Mutating a nanobody against a Bacteroidales transketolase-like protein

The target is a Bacteroidales protein containing a transketolase-like C-terminal domain, and the sequence used here may cover just one domain.

Target sequence: MRPVDAPAVTLVANGSEVSLLMEVAALLAKEGVEARVVSVPSIGLFLDQPADYRKSVIPNNAPVFGLTAGLPSTLRSVVGPFGEVFGLDHFGASAPYKVLDEKFGFTPQAVLERVRLYMSK

Starting nanobody: DVQLVESGGGLVHPGGSLRLSCAASGRTFGIYIHGWFRQAPGKDREFVAAIIIAKGSEYYADSVQGRFTISRDNDKNSVYLQMNSLKPEDTAVYYCAAFGSDDKTSVGLYGYYWGRGTQVTVSS

The site on the target spans a helix carrying Met22 to Lys30, a stretch from Glu34 through a strand ending at Ser39, and a helical patch around Phe46, Tyr53 and Val57. The binder's CDR1, CDR2 and framework meet the first helix, while its CDR3 loop pairs with the strand and reaches the patch. Residues are numbered sequentially along each chain, without an antibody numbering scheme.

All structures are computed, and each mutation's effect is judged from the modelled interface rather than measured. Every candidate mutates the parent, the best binder so far, and its mutations are carried forward only where stated.

1. Aspartate 102 to tryptophan, together with tyrosine 110 to leucine, makes predicted affinity fall sharply. In the parent, Asp102 forms a salt bridge with target Arg2, while Tyr110 lies against target Met22 and Val37 and pairs with the latter's backbone. The candidate cannot be placed reliably on the target, and neither mutation can be blamed alone.

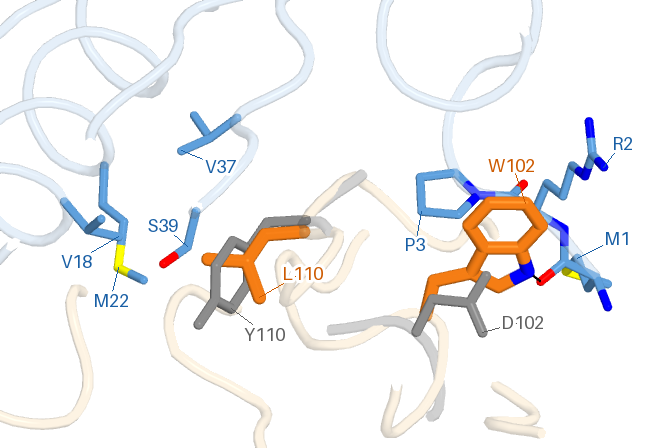
Aspartate 102 to tryptophan and tyrosine 110 to leucine, with old side chains gray, new ones orange, and target residues including Arg2, Met22 and Val37 blue. Throughout, dashed lines are the polar contacts of just the one model drawn; the text follows the consensus of the predictions, so the two can differ.

2. Tyrosine 110 to methionine is predicted to destabilize the complex greatly. Again no dependable binding arrangement emerges. Hydrophobicity alone seems insufficient beside target Met22 and Val37, where a flexible chain may be a poor substitute for tyrosine's shape.

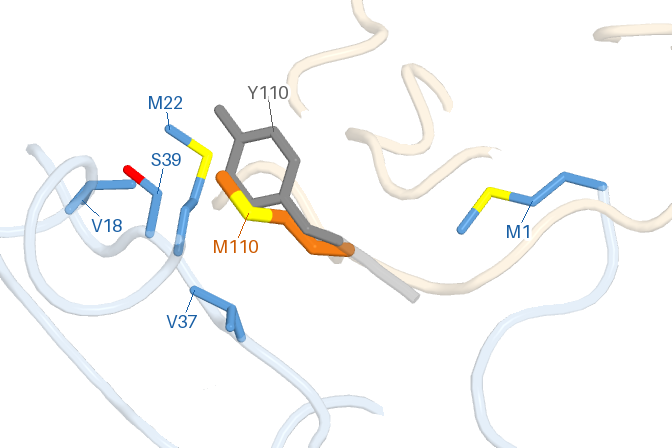
Tyrosine 110 to methionine, with target Val18, Met22 and Val37.

3. With glycine 108 to leucine, predicted affinity stays about level. The hydrogen bond to target Ser39 survives, as it joins backbone atoms that both residues possess. Nearby, binder Ser106 trades its hydrogen bonds to target Tyr53 for contact with target Leu45, and binder Lys104 and Thr105 engage that tyrosine instead.

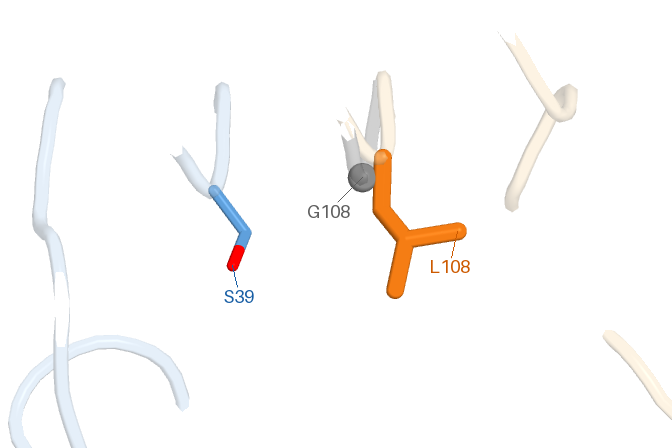
Glycine 108 to leucine, with target Ser39.

4. Tyrosine 112 to tryptophan makes predicted affinity rise sharply. The tyrosine rests against target Glu34, whereas the tryptophan lies on target Ala29, whose small nonpolar side chain plausibly suits a broad indole ring. Binder Tyr59 also gains a hydrogen bond to target Glu23. This candidate becomes the parent.

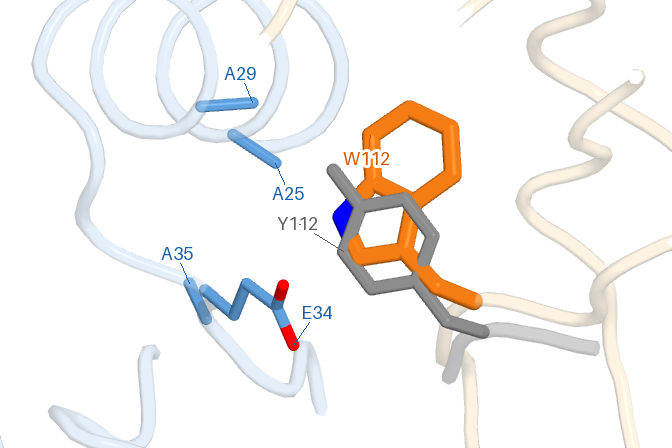
Tyrosine 112 to tryptophan, with target Ala29 and Glu34.

5. After tyrosine 59 to arginine, predicted affinity falls steeply. Tyrosine covers target Ala26 and Leu27 while hydrogen bonding to Glu23, but arginine finds no lasting partner despite that nearby negative charge. The binder's framework loosens too: Phe47 leaves target Ala29, and Tyr60 and Asp62 lose their bonds to target Lys30. The ring probably helps seat this whole face on the helix.

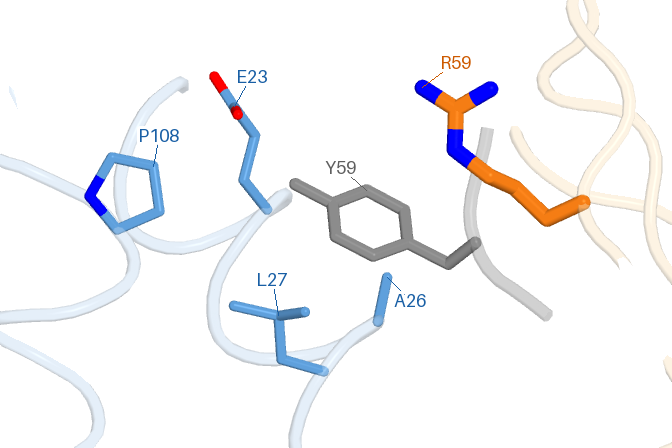
Tyrosine 59 to arginine, with target Glu23, Ala26 and Leu27.

6. Leucine 109 to valine plus tyrosine 110 to glutamate is predicted to destabilize the complex severely. The parent's residues lie along target Arg36, Val37 and Met22, but the candidate has no trustworthy placement. Putting a charge against nonpolar side chains is a likely cost, though the valine may contribute.

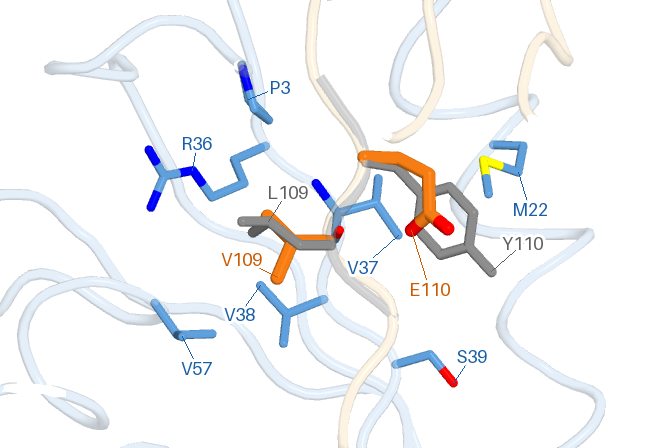
Leucine 109 to valine and tyrosine 110 to glutamate, with target Met22, Arg36 and Val37.

7. Tryptophan 112 to methionine brings a large fall in predicted affinity. With the ring over target Ala29 removed, the binder's position becomes uncertain. A slender side chain apparently cannot supply the broad surface that tryptophan offers.

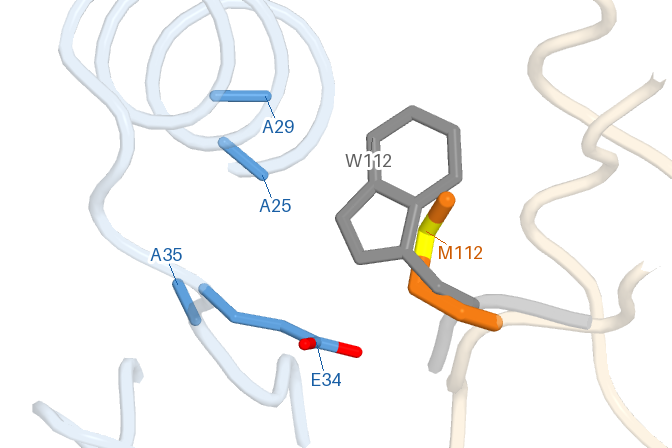
Tryptophan 112 to methionine, with target Ala25 and Ala29.

8. With tyrosine 110 to histidine, predicted affinity falls. Histidine keeps the backbone pairing and the contacts with target Met22 and Val37, and even adds a hydrogen bond to that valine's backbone. The smaller, more polar ring may cover this nonpolar surface less well, at a cost the extra bond does not repay.

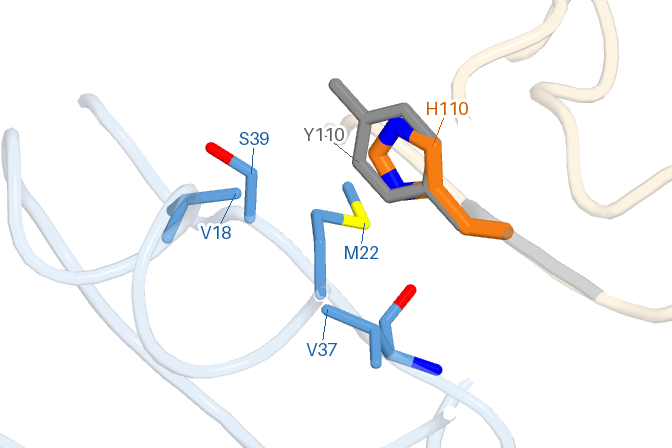
Tyrosine 110 to histidine, with target Met22 and Val37.

9. Glycine 111 to glutamine is predicted to stabilize the complex. Glycine only grazes target Pro3, while glutamine hydrogen bonds to target Arg36. An amide oxygen is a good acceptor for arginine's donor groups, which may explain the gain. The mutation joins the parent.

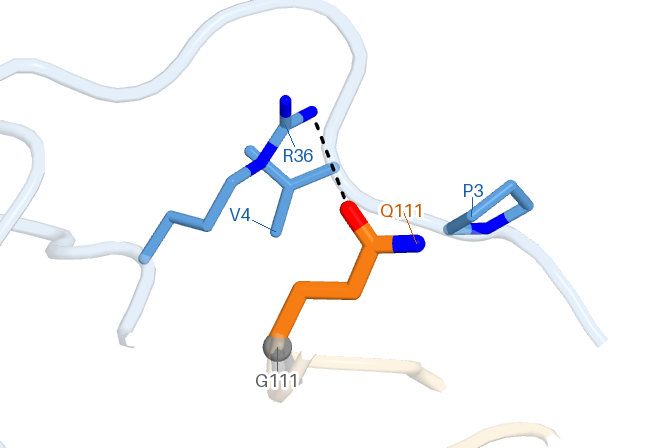
Glycine 111 to glutamine, with target Pro3 and Arg36.

10. When serine 106 to proline is combined with glycine 108 to valine, predicted affinity rises. Serine hardly reaches target Tyr53 in this parent, but proline nestles against target Leu45, Gln49 and Tyr53. Valine preserves the backbone bond to target Ser39, and binder Ile33, Lys104 and Tyr110 gain contacts with target Met22, Tyr53 and Val18, respectively. Both mutations could stiffen the loop, but their contributions cannot be separated, and both are carried forward.

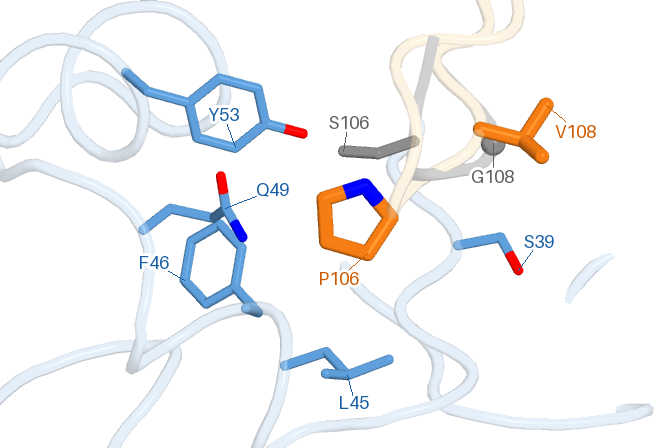
Serine 106 to proline and glycine 108 to valine, with target Ser39, Leu45, Gln49 and Tyr53.

11. Valine 107 to threonine with leucine 109 to valine is predicted to destabilize the complex. Threonine retains contact with target Val38, Val40, Phe46 and Val57 and adds a hydrogen bond to target Tyr53. Binder residue 109 still touches target Arg36 and Val57. The contacts alone do not explain the loss.

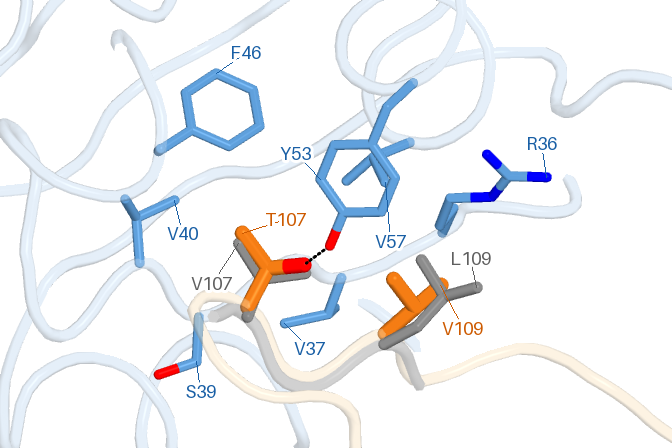
Valine 107 to threonine and leucine 109 to valine, with target Arg36, Phe46, Tyr53 and Val57.

12. Isoleucine 33 to methionine and tryptophan 112 to histidine together make predicted affinity fall sharply. Methionine keeps target Ala26 but loses Met22, and histidine gives up target Ala29, merely brushing Ala35. Loss of the large ring is a plausible cause, given candidate 7, although either mutation could contribute.

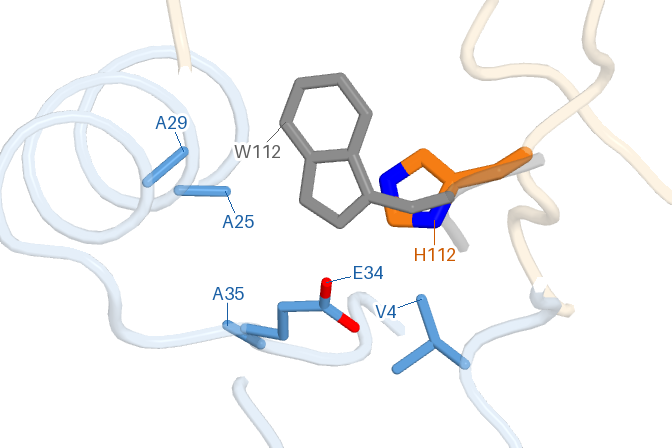
Tryptophan 112 to histidine, with target Ala29 and Ala35.

13. Valine 107 to threonine on its own leaves predicted affinity essentially unchanged. Similar to valine in shape, threonine occupies the same nonpolar pocket while hydrogen bonding to target Tyr53. This implicates the shortening of binder Leu109 in candidate 11, at least when threonine is also present.

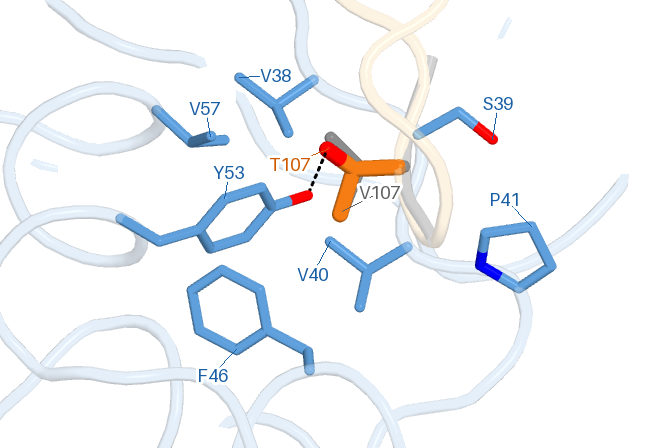
Valine 107 to threonine, with target Val38, Val40, Phe46, Tyr53 and Val57.

14. For lysine 104 to isoleucine, predicted affinity holds steady. Both residues hydrogen bond to target Tyr53 through their backbone, so the side chain and its charge appear to matter little.

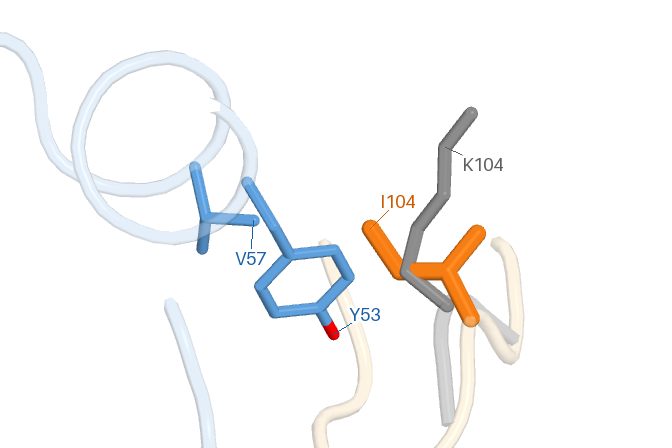
Lysine 104 to isoleucine, with target Tyr53 and Val57.

15. Isoleucine 52 to leucine is predicted neither to stabilize nor to destabilize the complex appreciably. Leucine keeps target Glu23 and adds Met22, while binder Ile33 shifts from that methionine to target Ala25. Binder Phe37 loses target Ala29, and binder Tyr59 loses its hydrogen bond to target Glu23. The gains and losses seem to cancel.

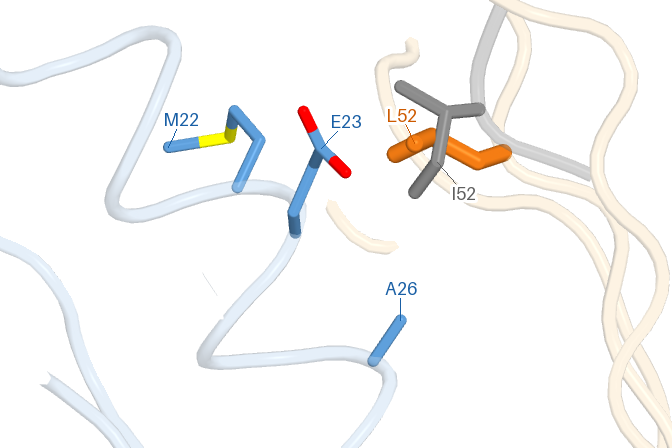
Isoleucine 52 to leucine, with target Met22, Glu23 and Ala26.

16. Tyrosine 32 to asparagine makes little difference to predicted affinity. The smaller residue still meets target Met22, suggesting that this contact needs no aromatic ring. Elsewhere, the backbone of binder Thr105 gains a hydrogen bond to target Tyr53.

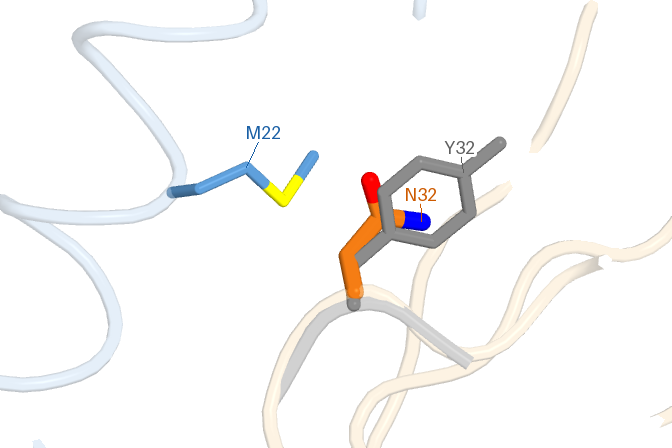
Tyrosine 32 to asparagine, with target Met22.

17. Valine 107 to tyrosine is predicted to destabilize the complex strongly. Tyrosine touches target Phe46, Tyr53 and Val57 but loses Val38 and Val40. The contacts that binder Ile33, Lys104 and Tyr110 gained in candidate 10 also disappear. Since threonine is tolerated, excess bulk is a likelier problem than the hydroxyl group.

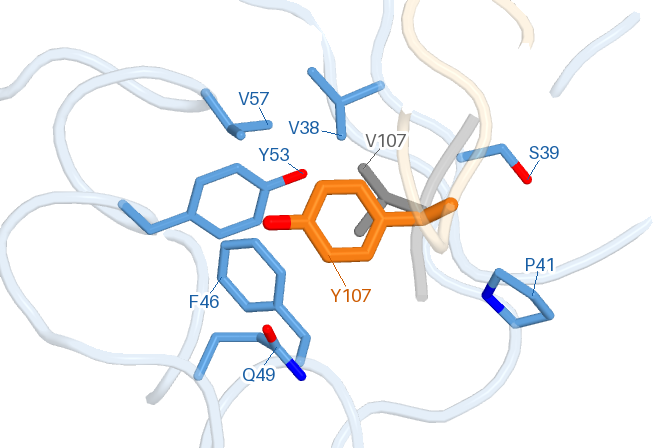
Valine 107 to tyrosine, with target Val38, Phe46, Tyr53 and Val57.

18. With tyrosine 110 to asparagine, predicted affinity falls. Like histidine, asparagine stays against target Met22 and Val37 and adds a hydrogen bond to the latter's backbone, but it no longer reaches target Val18. Binder Ile33 also loses target Met22, and binder Tyr59 its bond to target Glu23. Extra hydrogen bonding again seems a poor exchange for tyrosine's coverage.

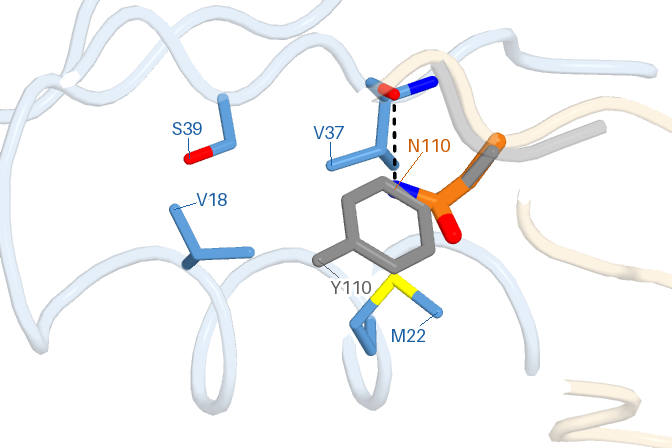
Tyrosine 110 to asparagine, with target Val18, Met22 and Val37.

The best design overall is candidate 10, which carries serine 106 to proline, glycine 108 to valine, glycine 111 to glutamine and tyrosine 112 to tryptophan. Its predicted affinity is far above the starting nanobody's, and its interface is modelled with confidence. The hydrogen bond from Gln111 to target Arg36 is not evident in this structure, so that explanation remains tentative.

Final sequence: DVQLVESGGGLVHPGGSLRLSCAASGRTFGIYIHGWFRQAPGKDREFVAAIIIAKGSEYYADSVQGRFTISRDNDKNSVYLQMNSLKPEDTAVYYCAAFGSDDKTPVVLYQWYWGRGTQVTVSS

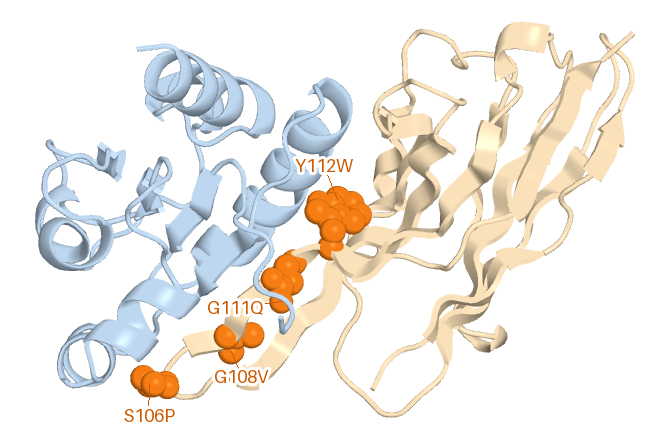
The whole final complex, with the target pale blue, the binder pale orange, and side chains that differ from the start as orange spheres.

Against this target, the predictions favor a CDR3 that pairs its backbone with target Val37 and Ser39 and covers the surrounding nonpolar surface with well-fitted side chains. That means tryptophan at binder position 112 over target Ala29, tyrosine at 110 against target Val18, Met22 and Val37, and a compact valine or threonine at 107. Leucine appears preferable to valine at 109, glutamine is favored over glycine at 111, and Pro106 and Val108 are favored as a pair. In CDR2, Tyr59 appears to support the binder's hold on the target helix.

Binder positions 32, 52 and 104 each tolerate the substitution tried, without predicted gain. The predictions disfavor bulk at 107, arginine at 59, smaller side chains at 112 and every tested replacement of Tyr110, even those that add a hydrogen bond.